Designing a minibinder against an Adhaeribacter chemoreceptor zinc-binding domain

The target is a chemoreceptor zinc-binding domain-containing protein from Adhaeribacter, and the sequence used here may be just one domain of it.

Target sequence: MSDLKYVFESAKIKHFVFKSKVKSYLYGSNTPLEPILNYRQCSFGQWIYDVGLPRFDHLPEMHQLEKVHRDIHDHAIYLVNLKQADRTETALAGLPKLEQLADSIVELLKQIQDKAEID

Starting binder, 92 residues: QSEEERERRLKIRQIFRRLLEQLDRSPSNKERAKVFEEFADELDEVFDDFEDPDDPFVEDLRLLKELLRQFRFSDGDVEAIKEFLRSLLERQ

A model of the two together, with the target as the first chain:
């Protein structure tokens, strides 16, 4: 039980690191882009494929989590491309959708954890 | 060695407790950013002394240190950071 709590809290931190990097880049910080542009270079992405899917692939929510993670990376890439094209205001206007996708990831992590704890 | 690592873990626990206290007292992003920067610097001084890079505790410290150097946090983000810190204290 405490192991499961730690596993999901650690995953949430990895996800918050990703979100923070995207926002920091859009606000002008010199952030390495590779973890944003490549969902398999993201620490949360690595958790999905190294821990999440092997351990919880019997749960539909885990497969949905993997899909939403690709979706948030696609959106982040779109925002990065806008900023690189000198369209920063338009990129910042896309942050609410980034937050919505991030909230979906947190909710899916909660659902997976709740189902894993019942087992 | 083993005793030195135990002392470093105690220092890290004290850093976490102080960070939690300061976050409770720091309601603005400006105050929180200063707190995060100071604690990231303290963790840098202690973190490089850990010898096992594959230890999950060391991995979590690296991620926390990276996170503390970011400056754009919502109130919800700060609450999640606080929950993570509490989880690390409970694990130790």
């Amino acid at each position: 039980m405490s192991d499961l709590k730690y596993v999901f809290e650690s995953a949430k931190i990895k996800h918050f690191v990703f979100k923070s990097k995207v926002k920091s880049y859009l606000y002008g910080s010199n952030t390495p882009l590779e973890p944003i542009l490549n969902y398999r270079q993201c620490s949360f992405g690595q958790w999905i494929y190294d821990v999440g899917l092997p351990r919880f692939d019997h749960l539909p929510e885990m497969h949905q989590l993997e899909k939403v993670h690709r979706d948030i990376h696609d959106h982040a890439i779109y925002l990065v491309n806008l900023k690189q094209a000198d369209r920063t205001e338009t990129a910042l206007a896309g942050l609410p959708k980034l937050e919505q996708l991030a909230d979906s990831i947190v909710e899916l992590l909660k659902q997976i954890q709740d189902k894993a704890e019942i087992d | 060695q083993s005793e030195e690592e135990r002392e470093r873990r105690l220092k890290i626990r004290q850093i976490f407790r102080r960070l939690l206290e300061q976050l409770d007292r720091s309601p603005s992003n400006k105050e929180r950013a200063k707190v995060f920067e100071e604690f990231a610097d303290e963790l840098d001084e202690v973190f490089d002394d850990f010898e096992d890079p594959d230890d999950p505790f060391v991995e979590d410290l690296r991620l926390l240190k990276e996170l503390l150097r970011q400056f754009r946090f919502s109130d919800g983000d700060v609450e999640a950071i606080k929950e993570f810190l509490r989880s690390l204290l409970e694990r130790q």

The site is a helical stretch of the target from Asp3 to Tyr27. It offers the aromatic rings of Tyr6, Phe16 and Tyr27 and the hydrophobic Ile13 and Val17, set among serines, several lysines and Glu9. The binder meets it with helix 3, helix 4 and the loop between them. All structures and binding effects described here come from computation, with no experimental measurement. Each design mutates the binder and is compared with the running best, which is initially the starting sequence.

1. Glu66→Asp is predicted to destabilize the complex. In binder helix 3, Glu66 lies against target Lys21 and forms a salt bridge with it. Aspartate keeps the charge but is one methylene shorter, so it may reach the lysine less easily. The variant has no reliable binding pose in which to check this.

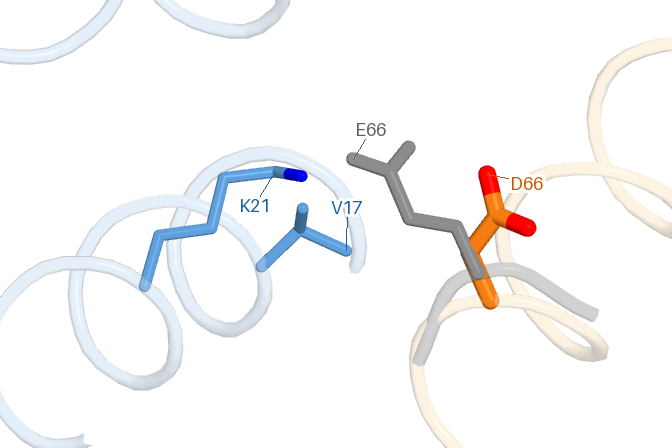
Glu66→Asp near target Val17 and Lys21, with the old side chain in gray, the new one in orange and target residues in blue. Only one of the repeated predictions is pictured each time, with dashes for its possible hydrogen bonds; only those that persist from model to model count as bonds in the text.

2. Arg91→Trp is computed to be strongly unfavorable. Arg91, at the end of binder helix 4, rests against target Tyr6. Tryptophan might seem a natural partner for that ring, but the binder can no longer be placed with confidence. A rigid, bulky indole may fit poorly where a flexible, charged chain can adapt.

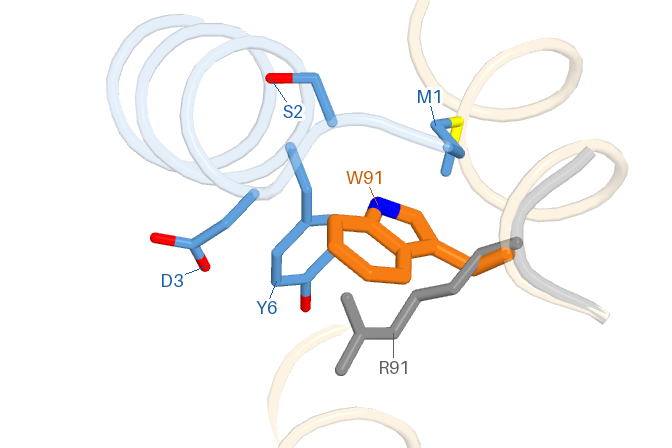
Arg91→Trp beside target Asp3 and Tyr6.

3. Arg72→Lys, in the binder's loop, is predicted to destabilize the complex. Both side chains touch target Tyr27, so the contacts alone do not explain the loss. One possibility is that arginine's flat guanidinium group suits the aromatic ring better than lysine's amine does.

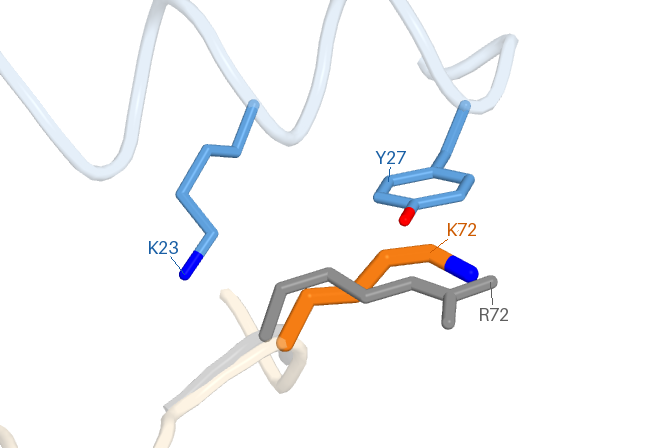
Arg72→Lys with target Lys23 and Tyr27.

4. With Arg72→His, the predicted stability of the complex is essentially unchanged. Histidine keeps the contact with target Tyr27. It is planar like guanidinium but usually uncharged, which suggests that shape matters more here than positive charge. The starting binder remains the running best.

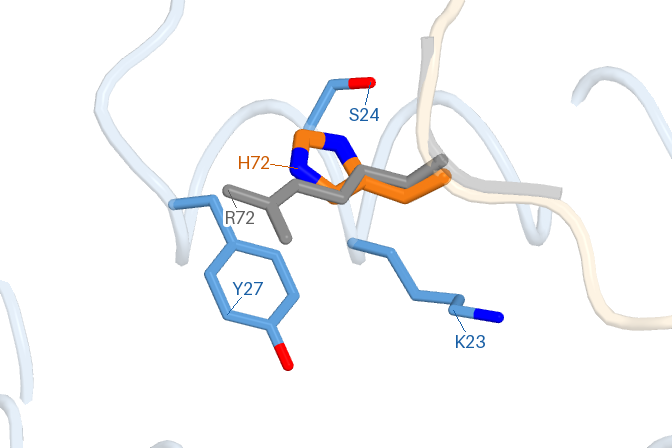
Arg72→His with target Lys23, Ser24 and Tyr27.

5. Leu67→Trp is computed to be unfavorable. From binder helix 3, Leu67 nestles against target Ile13, Phe16 and Val17, the hydrophobic middle of the site. The tryptophan variant yields no dependable pose. Leucine probably fills the available space already, leaving little room for a double ring.

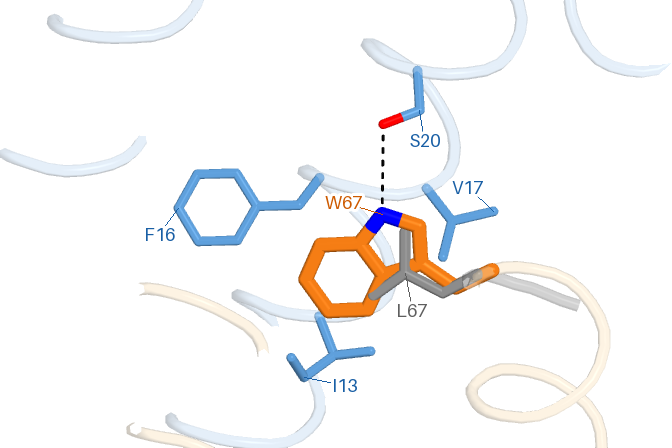
Leu67→Trp among target Ile13, Phe16, Val17 and Ser20.

6. Together, Asp60→Ser, Ser87→Asp and Leu88→Glu are predicted to destabilize the complex greatly. Binder Asp60 lies against target Tyr6 and hydrogen-bonds to it. Ser87 and Leu88 graze the same tyrosine, and Ser87 also brushes target Glu9. Shortening Asp60 could cost the hydrogen bond, while the new acids could repel Glu9, but the pose is uncertain and no single mutation can be blamed.

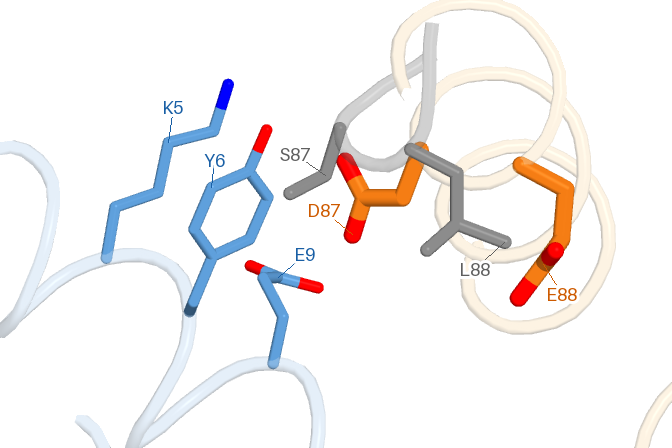
Ser87→Asp and Leu88→Glu near target Lys5, Tyr6 and Glu9.

7. The combination of Ile81→Leu, Glu83→Tyr and Leu88→Trp is computed to be highly unfavorable. All three sit in binder helix 4, where Ile81 lightly touches target Ile13, Leu88 lightly touches target Tyr6, and Glu83 is near the like-charged target Glu9. Tyrosine removes that charge, but two added aromatics may crowd the interface. No trustworthy pose emerges to separate these effects.

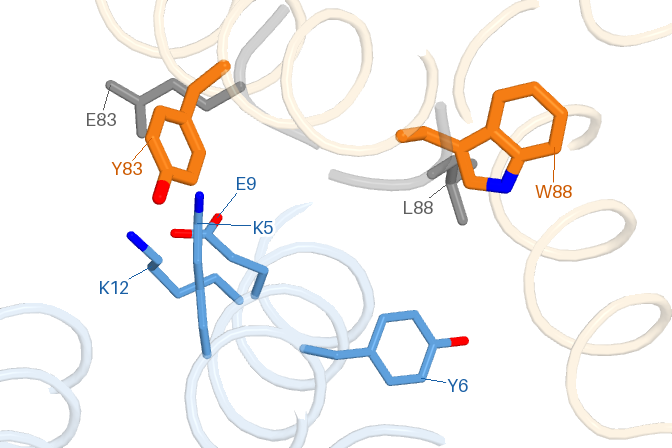
Glu83→Tyr and Leu88→Trp near target Lys5, Tyr6, Glu9 and Lys12, with the variant laid onto the earlier design's pose.

8. Asp77→Glu is predicted to stabilize the complex. Asp77, in binder helix 4, forms a salt bridge with target Lys19. Glutamate preserves it and also leans against target Phe16, while binder Phe84 gains a contact with target Ser10. The extra methylene seems to let one side chain serve both a charged and a hydrophobic neighbor. This design becomes the running best.

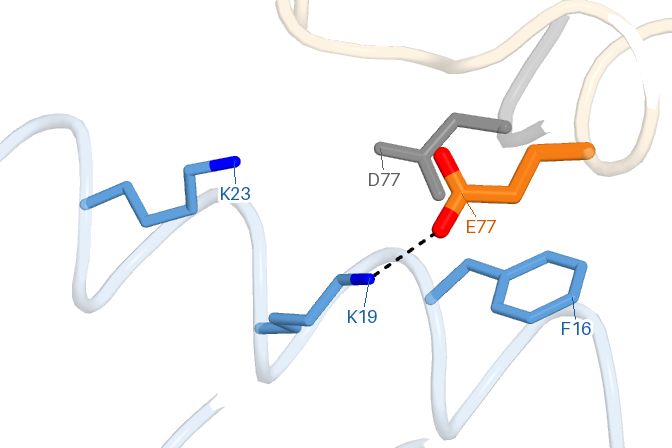
Asp77→Glu with target Phe16, Lys19 and Lys23.

9. Combining Asp60→Tyr, Arg72→Ser and Glu77→Trp is computed to be very unfavorable. The original residues hydrogen-bond to target Tyr6, touch target Tyr27 and pair with target Lys19, respectively, so the design disturbs both ends of the interface at once. Tryptophan cannot form the salt bridge, and serine offers little surface to a ring. The binder's placement is unresolved, as is each mutation's share of the loss.

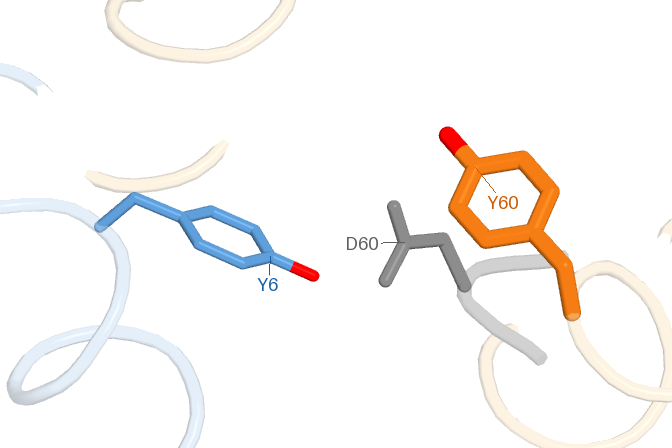
Asp60→Tyr beside target Tyr6, with the variant laid onto the earlier design's pose.

10. Glu66→Gln, Leu67→Lys and Phe84→His are jointly predicted to destabilize the complex severely. In the running best, Glu66 touches target Val17 and pairs with Lys21, Leu67 covers target Ile13 and Val17, and Phe84 meets target Ser10 and Ile13. The mutations remove a salt-bridging charge and bring polar groups to the hydrophobic patch. Either could be costly, though the model settles on no clear pose.

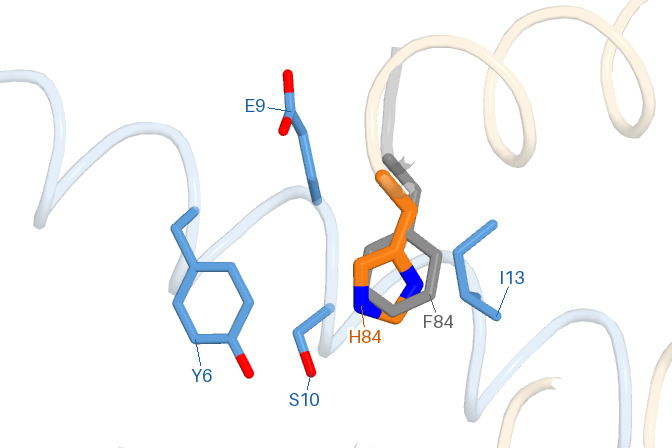
Phe84→His near target Tyr6, Glu9, Ser10 and Ile13, with the variant laid onto the earlier design's pose.

11. Arg91→Phe is computed to be unfavorable. Phenylalanine still touches target Tyr6, but binder Asp60 loses its packing with that tyrosine, and binder Glu66 loses contact with target Val17. Taken with design 2, this suggests that arginine's flexibility or charge suits this end of the site better than an aromatic ring does.

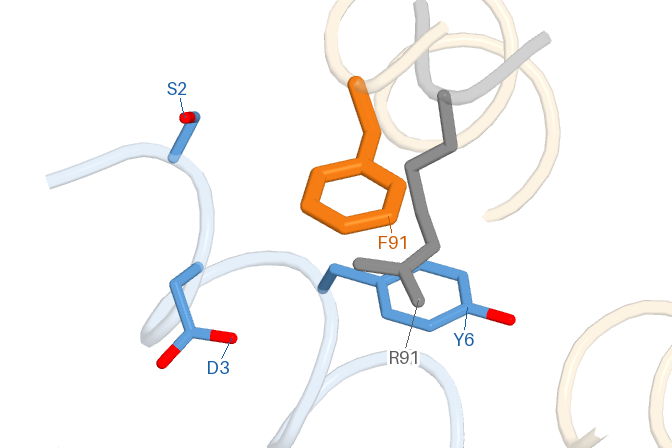
Arg91→Phe with target Ser2, Asp3 and Tyr6.

12. Arg72→Phe is predicted to stabilize the complex. Where arginine meets only target Tyr27, phenylalanine settles against target Ser20, Lys23, Ser24 and Tyr27, and its backbone hydrogen-bonds to Ser20. Binder Gln70 also gains contact with target Val17. In keeping with the lysine and histidine results, a flat side chain appears to suit this spot, and the larger, more hydrophobic ring may fill it better than histidine. Phe72 joins Glu77 in the running best.

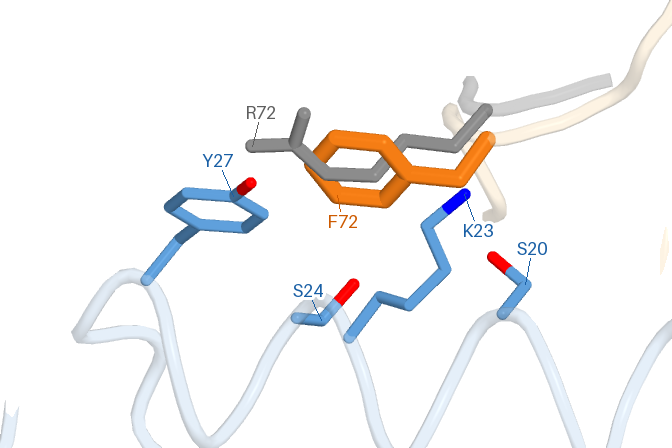
Arg72→Phe among target Ser20, Lys23, Ser24 and Tyr27.

13. Gln70→Asn is computed to be about neutral. In the binder's loop, Gln70 touches target Val17 and Ser20 and hydrogen-bonds to the serine. The shorter asparagine keeps only the packing with Ser20, while binder Phe84 picks up target Glu9. The hydrogen bond may therefore contribute little, or its loss may be offset. Gln70 stays.

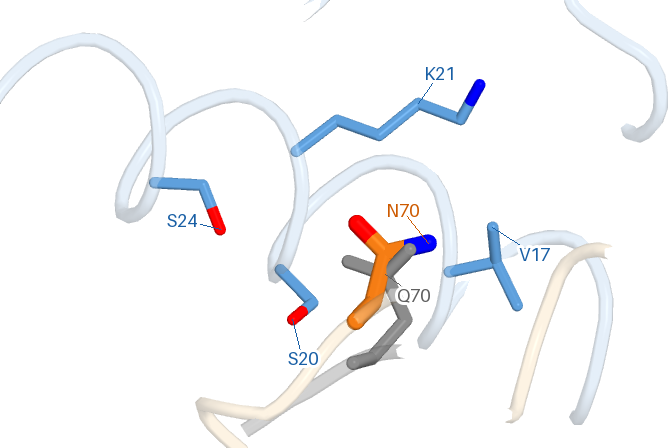
Gln70→Asn with target Val17, Ser20, Lys21 and Ser24.

14. The set Gln70→Thr, Glu77→Trp and Phe84→Ile is predicted to destabilize the complex greatly. Thr70 gives up target Val17 and Ser20 and merely skims Ser24. Trp77 keeps target Phe16 and hydrogen-bonds to Ser20, but the Lys19 salt bridge is gone. Ile84 retains target Ile13 and trades Ser10 for Phe16. The whole binder shifts, with its Asp60 leaving target Tyr6 for Ser10 and Ile13. The new contacts apparently fail to repay those lost, although no one mutation is isolated.

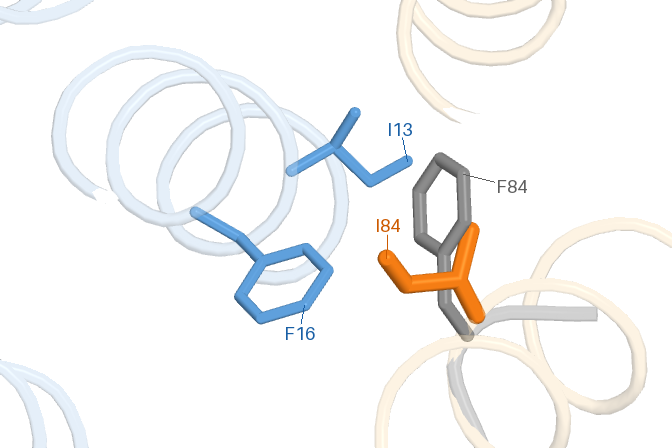
Phe84→Ile near target Ile13 and Phe16, with the old binder laid onto the new pose.

15. Ala80→Ser leaves the predicted stability about the same. Ala80, in binder helix 4, sits against target Phe16, whereas serine only grazes target Lys12, Ile13 and Phe16. Binder Ser87 also loses a hydrogen bond to target Glu9. The position seems to accept either small side chain, and the running best keeps alanine.

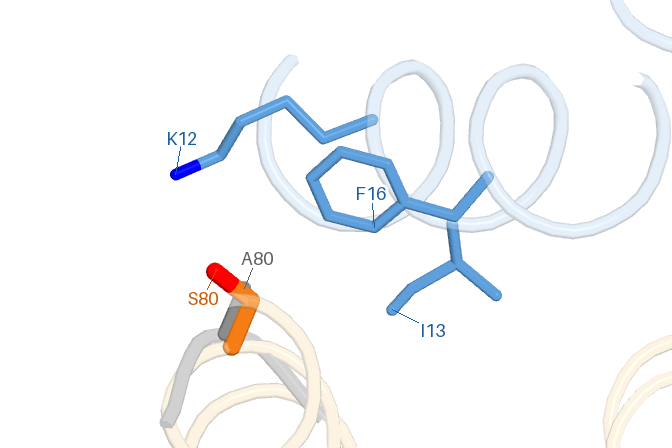
Ala80→Ser beside target Lys12, Ile13 and Phe16.

16. As a group, Phe72→Trp, Glu77→Ser and Leu88→Gln are computed to be strongly unfavorable. Trp72 still meets target Lys23, Ser24 and Tyr27 but loses both the packing and the backbone hydrogen bond with Ser20. Ser77 touches target Phe16 but cannot form the salt bridge with Lys19. Gln88 makes firmer contact with target Tyr6, and helix 3 exchanges several contacts, including a new salt bridge from binder Asp60 to target Lys14. The losses at binder positions 72 and 77 are plausible causes, but cannot be told apart.

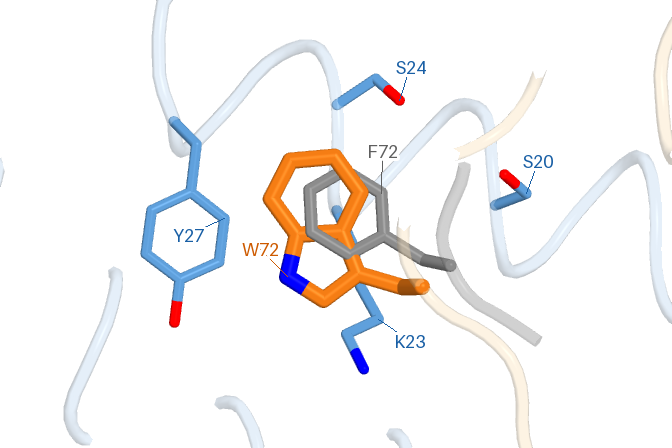
Phe72→Trp among target Ser20, Lys23, Ser24 and Tyr27.

17. Asn29→Ser, Ala80→Ser and Glu83→Arg together are predicted to stabilize the complex. Binder position 29, in helix 2, has no steady contact with the target before or after, and Ser80 rests against target Phe16 as alanine does. Glu83 pairs with target Lys5 but sits near the like-charged Glu9. Arg83 gives up Lys5 and instead lies along Glu9 in a salt bridge, despite the nearby positive charge of target Lys12. Binder Phe84 also gains contact with Glu9, and binder Ser87 swaps its hydrogen bond to Glu9 for packing with target Tyr6. Since Ala80→Ser alone is about neutral, the charge reversal is the likeliest source of the gain, though it is not tested separately. All three mutations enter the running best.

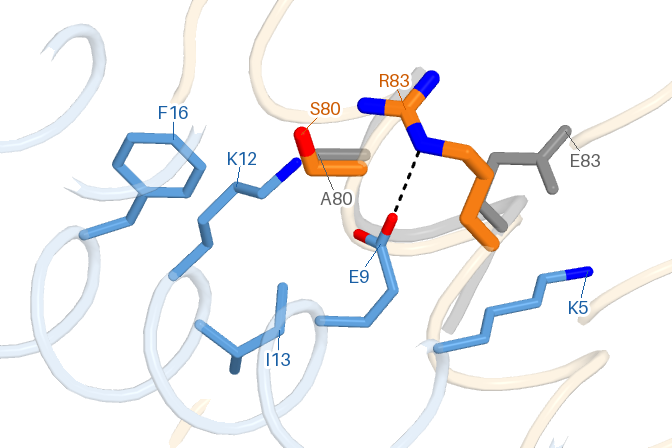
Glu83→Arg and Ala80→Ser near target Lys5, Glu9, Lys12, Ile13 and Phe16.

Design 17 is the best overall, carrying Asn29→Ser, Arg72→Phe, Asp77→Glu, Ala80→Ser and Glu83→Arg. It is computed to be far more favorable than the starting binder, and its interface is modelled with confidence.

Final binder: QSEEERERRLKIRQIFRRLLEQLDRSPSSKERAKVFEEFADELDEVFDDFEDPDDPFVEDLRLLKELLRQFFFSDGEVESIKRFLRSLLERQ

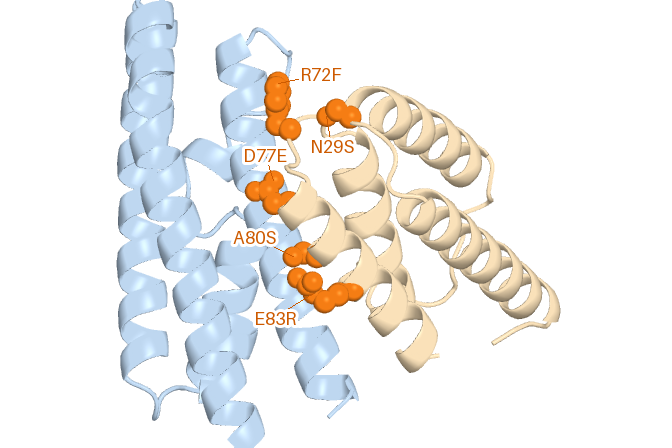
The whole final complex, with the target in pale blue, the binder in pale orange and side chains that differ from the start as orange spheres.

The predictions favor a binder that covers the target's hydrophobic middle, around Ile13, Phe16 and Val17, with nonpolar side chains such as Leu63, Leu67, Phe73, Ile81 and Phe84, and keeps a small residue at position 80. Around this core they favor long charged side chains: glutamate at 66 for target Lys21, glutamate at 77 for target Lys19 and, less certainly, arginine at 83 for target Glu9. At one end, binder Phe72 fits between target Ser20 and Tyr27, and position 70 accepts either amide. At the other, binder Asp60 and Arg91 hold target Tyr6.

The predictions argue against shortening Glu66, placing lysine at 72, enlarging Leu67 to tryptophan, or putting tryptophan or phenylalanine at 91. Removing the charge at 77, replacing Asp60 and making the core polar also look risky, though that evidence comes only from combined mutations.